# Substitutions in a minibinder against acireductone dioxygenase

Target, acireductone dioxygenase from Bacillus mycoides: MAQIRIHEENTRIENEVEVSNFLQGEDVLYEKWNISKLPTHLKENYSLTDENKAEILTLFSKEIADVSERRGYKAYDVVSLSNSTPNLDELLINFQKEHHHTDDEVRFIVSGHGIFAIEGKDGRFFDVELEPGDLISVPENARHYFTLQDDRQVVAIRIFVTTEGWVPIY

Starting binder, 73 residues: MTIVERIKNASKAELREMVAEMKSFEEAMDFVKYAQSELEKNAKTEEELKADFFKGLVLNVILMDYRMMQYLQ

Predicted starting complex, target first:
Amino acid sequence: MAQIRIHEENTRIENEVEVSNFLQGEDVLYEKWNISKLPTHLKENYSLTDENKAEILTLFSKEIADVSERRGYKAYDVVSLSNSTPNLDELLINFQKEHHHTDDEVRFIVSGHGIFAIEGKDGRFFDVELEPGDLISVPENARHYFTLQDDRQVVAIRIFVTTEGWVPIY
Amino acid sequence: MTIVERIKNASKAELREMVAEMKSFEEAMDFVKYAQSELEKNAKTEEELKADFFKGLVLNVILMDYRMMQYLQ
Repeated sequence: MAQIRIHEENTRIENEVEVSNFLQGEDVLYEKWNISKLPTHLKENYSLTDENKAEILTLFSKEIADVSERRGYKAYDVVSLSNSTPNLDELLINFQKEHHHTDDEVRFIVSGHGIFAIEGKDGRFFDVELEPGDLISVPENARHYFTLQDDRQVVAIRIFVTTEGWVPIY
Repeated sequence: MTIVERIKNASKAELREMVAEMKSFEEAMDFVKYAQSELEKNAKTEEELKADFFKGLVLNVILMDYRMMQYLQ
């Protein structure tokens, strides 16, 4: 279950109903997909081959198709980050640059953890702390950045509106 | 040679070159979607359908890696 941390107050929201209500109020899509169907050889695997990534996409192909139909998403990939990733620190610096997109995009956490820092409607930033099974979509034009938790690893499915639509605006 | 034959016979390097020859990411994505559709139509057994579907997903993974590299440059 995702958890919220409001930056300015350092206040946490951990109750499932309160988290869902908070994210709905900020127009952040949040869902849970069945992560228990992930086979052992893909679980906590941060050295995925192209074929491993295709297996992950196969496992969630129905969920991807359903959300894509609802939201008009047209493209998808699988990203894996860990200490074995070449130039991880440089990638994280780039991901931590505050930005926004002209359309929304979806992240589904397969393994590890991720943090989206999002500017709320009232101008205060909050963290959404994500774990395996969490799906999030950041609103169009919401300022945000991404980083990792202390474990410094994540595997995520990313889903996009257009083939050229994922363009950060700084 | 049909698109299905080209894809089934291609190495990963050849698949990457096919995508890299496209003039834009949109053109490459259209190609991948077309290839996935043709692979699905070509399948005559359940085993072929699974294999062809999986090959299409590998092609998509290759495409998205290519796009990410272009974007970061």

The site combined a target helix, carrying acidic D50 and E51 beside A54 and T58, with a strand spanning K74 to D77 and loop residues T163 and W166. The binder's fourth helix lay across the target's helix and strand, supported by its second and third helices.

All structures and binding effects here are predictions, and none was measured. Each mutant was compared with the template, the best design up to that point.

## Y71E and L72N

With Y71E and L72N, predicted binding was far worse. Binder Y71 had rested against target W166, while L72 grazed target L91. The mutant had no reliable pose, perhaps because two polar side chains made poor partners for these hydrophobic groups.

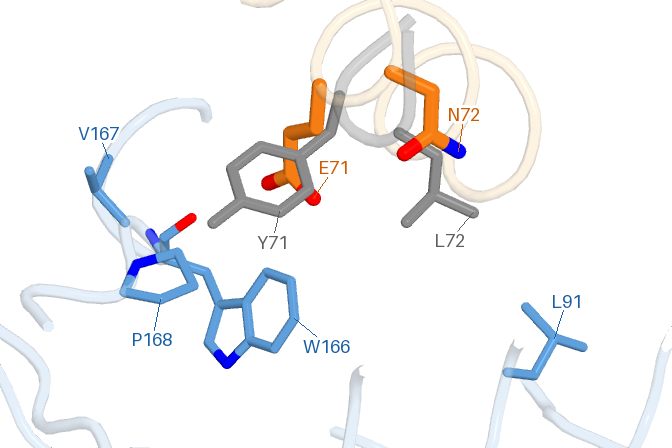
Y71E and L72N overlaid on the template's pose, with old side chains gray, new ones orange, and target residues, including L91 and W166, blue. Throughout, dashed lines are the polar contacts of just the one model drawn; the text follows the consensus of the predictions, so the two can differ.

## V58R and I62K

The V58R and I62K mutant was expected to fall far behind the template. Binder V58 had met target E51, and I62 had brushed target D50. Positive charges might seem suited to these acids, but no dependable pose emerged. The long, charged side chains may have been difficult to bury.

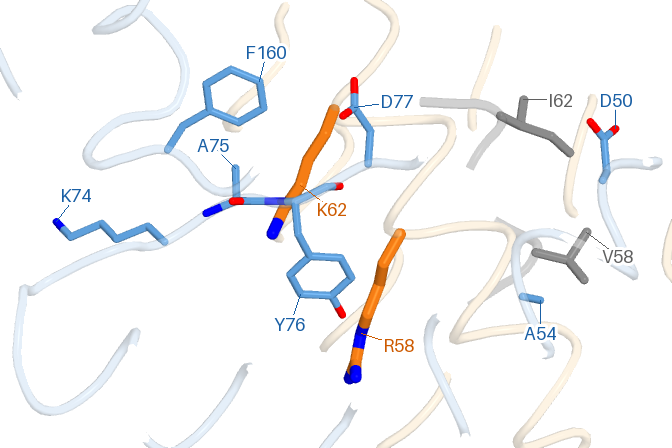
V58R and I62K overlaid on the template's pose near target D50, A54 and Y76.

## K12R and V61A

The K12R and V61A mutant performed far worse in the predictions, with no settled pose. Binder K12 had formed salt bridges with target D50 and E51, and V61 had packed against target D50 and K53. Arginine kept the charge but changed its geometry, while alanine removed packing surface. Either could have mattered.

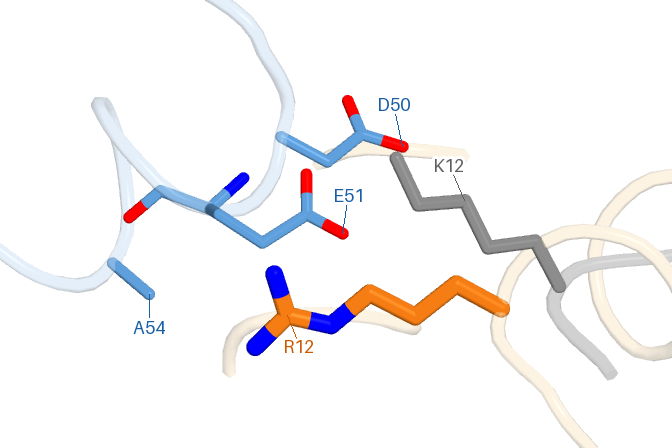
K12R beside target D50, E51 and A54.

## Q36Y and F53W

With Q36Y and F53W, modelled binding was much poorer, and the binder could not be placed reliably. Binder Q36 had only skimmed target Y76, while F53 lay against target T58 and S61. Enlarging both side chains may have crowded the interface.

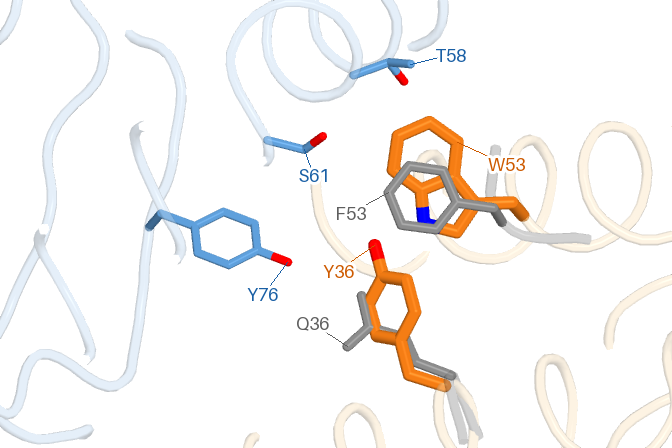
Q36Y and F53W overlaid on the template's pose near target T58, S61 and Y76.

## M68D and Y71L

The M68D and Y71L mutant was predicted to trail the template badly. Binder M68 had lightly touched target R158 and W166, and Y71 had leaned on that same tryptophan. No trustworthy pose remained. Adding a charge and removing an aromatic ring near the tryptophan were both possible causes.

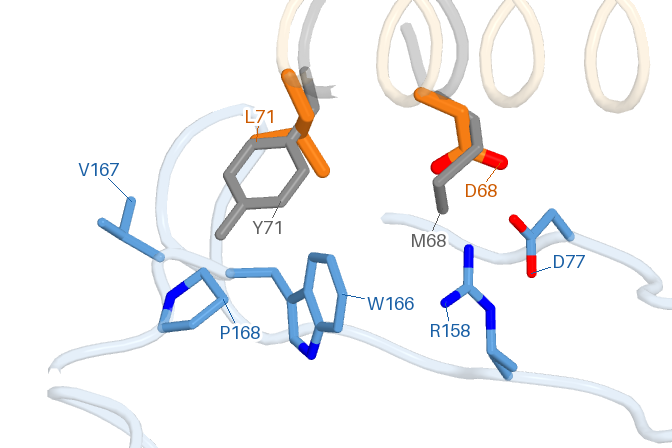
M68D and Y71L overlaid on the template's pose near target R158 and W166.

## F53Y and V58L

The F53Y and V58L mutant performed better in the predictions and became the template. Binder Y53 kept contact with target S61 but no longer packed against T58. Binder L58 reached target D50 as well as E51, and V61 gained target A54. Leucine's extra carbon plausibly improved packing without adding charge, although neither substitution was tried alone.

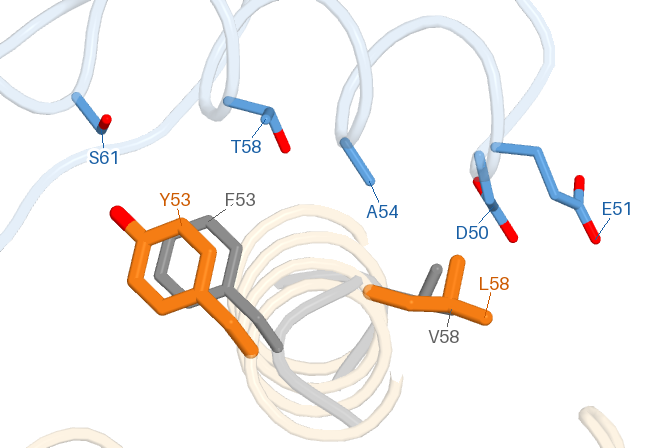
F53Y and V58L with target D50, E51, A54, T58 and S61.

## K33Q and I62Y

With K33Q and I62Y, predicted binding dropped sharply and the pose became uncertain. Binder K33 had packed against target K74 and hydrogen-bonded to its backbone, while I62 just reached target D50. The shorter glutamine may have missed that bond, or tyrosine may have been too bulky.

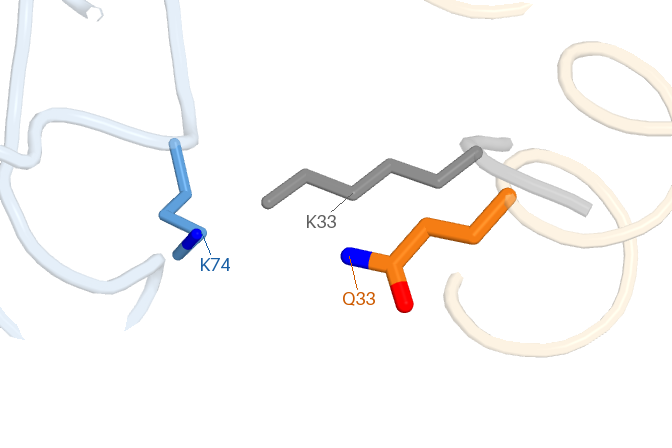
K33Q beside target K74.

## M29I and L58Q

The M29I and L58Q mutant was expected to come out far behind. Binder M29 had contacted target T163, and L58 had covered target D50 and E51. No reliable pose survived. Like arginine earlier, glutamine suggested that position 58 disfavored polar groups, though the branched isoleucine could also have contributed.

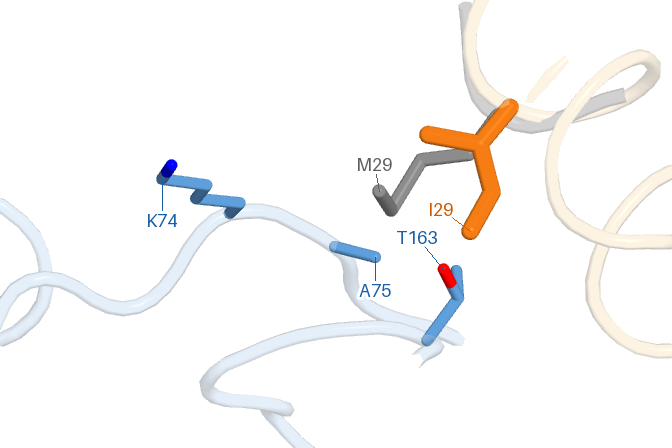
M29I overlaid on the template's pose near target K74, A75 and T163.

## F25D and F54D

The F25D and F54D mutant fared far worse in modelled binding and lacked a credible pose. Binder F25 had rested on target T163, and F54 on target A54 and E55. Aspartate removed both rings and, at position 54, probably brought repulsion from the acidic target helix.

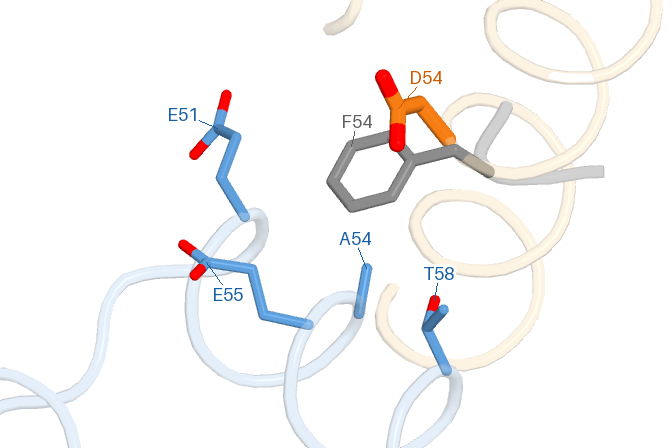
F54D overlaid on the template's pose near target E51, A54, E55 and T58.

## Y53P and L57S

With Y53P and L57S, predicted binding improved, and this mutant became the template. Binder L57 had packed against target A54, L57, T58 and Y76. Serine kept the A54 contact and hydrogen-bonded to both the side chain and backbone of target T58. Binder P53 gave up target S61 and only grazed T58. A well-placed hydroxyl may have outweighed the lost hydrophobic contact, though proline's share was not isolated.

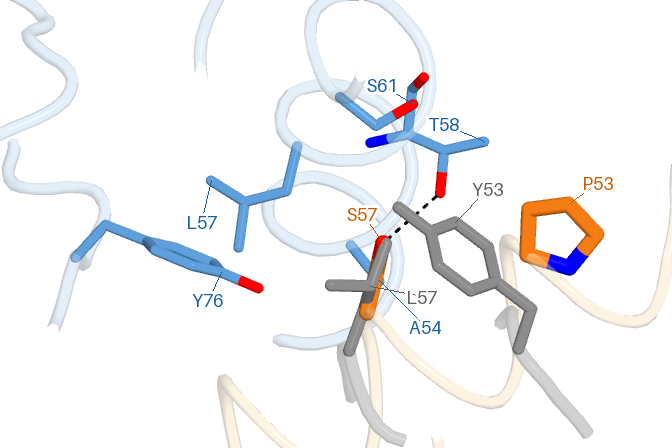
Y53P and L57S with target A54, L57, T58, S61 and Y76.

## N60T and L72V

The N60T and L72V mutant was predicted to finish far behind the template. Binder N60 had hydrogen-bonded to the backbone of target Y76. Threonine packed against target L57 and Y76 but lacked that bond, while binder V72 lost a faint contact with target Y170. The missing amide seemed the likelier cause, since threonine's hydroxyl has a shorter reach.

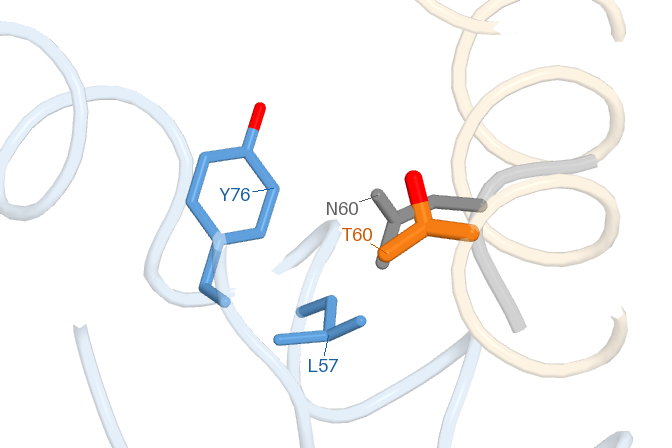
N60T beside target L57 and Y76.

## L58S and M64F

The L58S and M64F mutant performed far worse in the predictions, with no dependable pose. Binder L58 had lain against target D50 and A54, and M64 against target D77 and W166. Serine may have left a gap, and a rigid ring may have fitted less easily than flexible methionine.

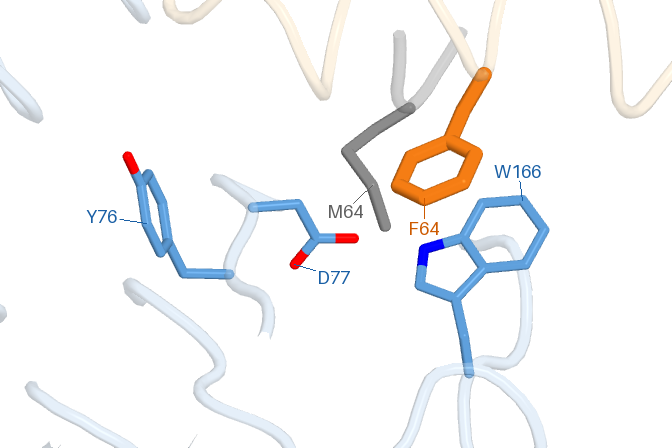
M64F overlaid on the template's pose near target Y76, D77 and W166.

## F54V and S57F

With F54V and S57F, computed binding was much worse. Binder F57 met target L57 and Y76 but could not keep serine's hydrogen bonds to target T58. The pose shifted, binder position 54 lost target E51, A54 and E55, and binder L58 left target A54. The new ring may have levered the helices apart.

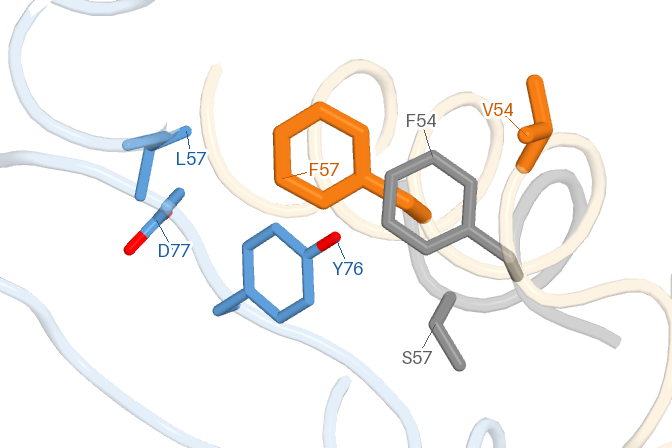
F54V and S57F near target L57, Y76 and D77, with the template overlaid on the new pose.

## F54V and M68G

The F54V and M68G mutant was expected to come out ahead, and it became the template. In a shifted pose, binder V54 sat against target A54 and T58, while G68 gave up methionine's contacts with target W166, P168 and Y170. Binder M64 gained target F160, and M69 gained target W166 and a backbone hydrogen bond to target R158. Binder R16, M29 and R67 lost their contacts with target D50, T163 and W166, respectively. Valine's success here suggested that S57F had been the previous mutant's liability.

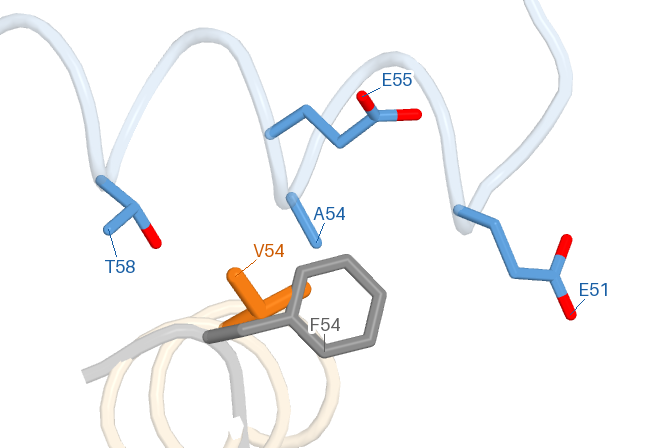
F54V with target E51, A54, E55 and T58.

## M22K and G68M

The M22K and G68M mutant performed about level in predicted binding, so the template was kept. Binder position 22 made no lasting contact before or after. As the pose shifted, binder M68 and R67 regained target W166 and binder R16 regained target D50, while M69 lost target R158 and W166. The tail apparently had two comparable arrangements, hinting that F54V had supplied the preceding gain.

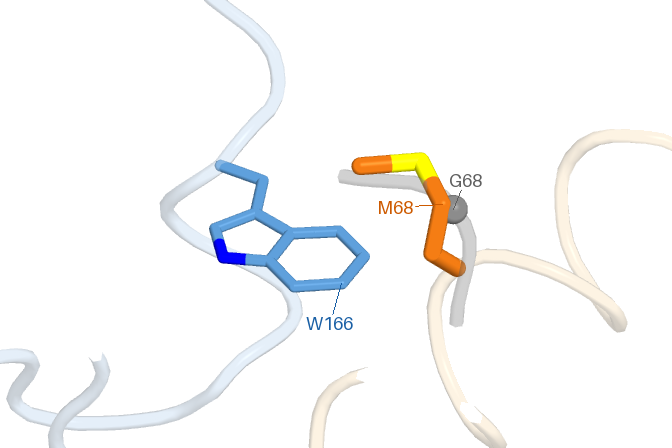
G68M beside target W166.

## F25R and Y66D

With F25R and Y66D, predicted binding was far worse. Binder position 25 moved from target T163 to E164, and position 66 had no steady contact in either form. The pose shifted and binder M69 lost target R158 and W166, but that loss had just been tolerated, so the contacts explained the result only partly.

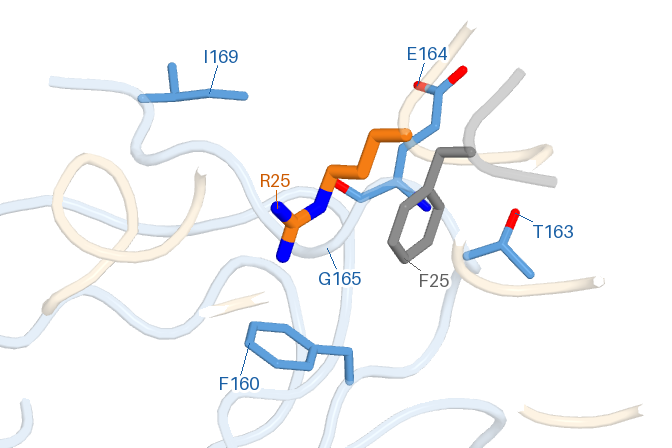
F25R with target F160, T163 and E164.

## The final design

The best design, predicted to bind far better than the start, carried F53P, F54V, L57S, V58L and M68G: MTIVERIKNASKAELREMVAEMKSFEEAMDFVKYAQSELEKNAKTEEELKADPVKGSLLNVILMDYRGMQYLQ

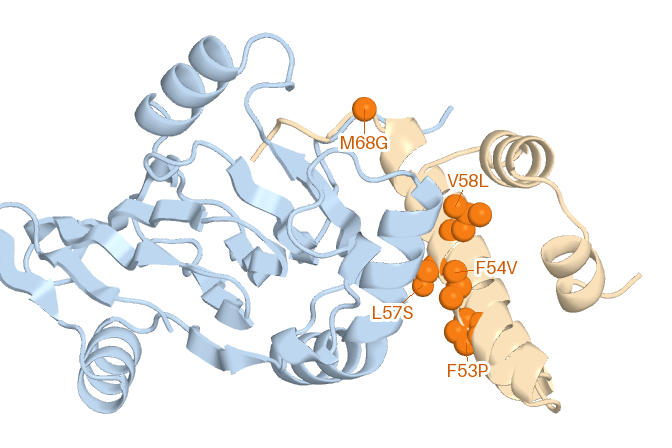
The final complex, with the target pale blue, the binder pale orange, and side chains that differ from the start as orange spheres.

## What this target wanted

The predictions favored compact side chains where the binder's fourth helix met target A54 and T58: proline at 53, valine at 54 and a hydrogen-bonding serine at 57. Further along, they favored nonpolar packing from binder L58, V61 and M64. The binder's polar anchors were K12 against target D50 and E51, and K33 and N60 against the backbone of target K74 and Y76. Binder F25 covered target T163, while the binder's hydrophobic tail met target W166 through M69 and L72, and target L81 and L91 through Y71.

The predictions disfavored mutants with polar or charged residues at binder positions 25 and 58, acids at 54, 68 or 71, aromatic rings at 57 or 64, or shorter side chains at 33, 60 and 61. Because substitutions came in pairs, each of these preferences remained an inference.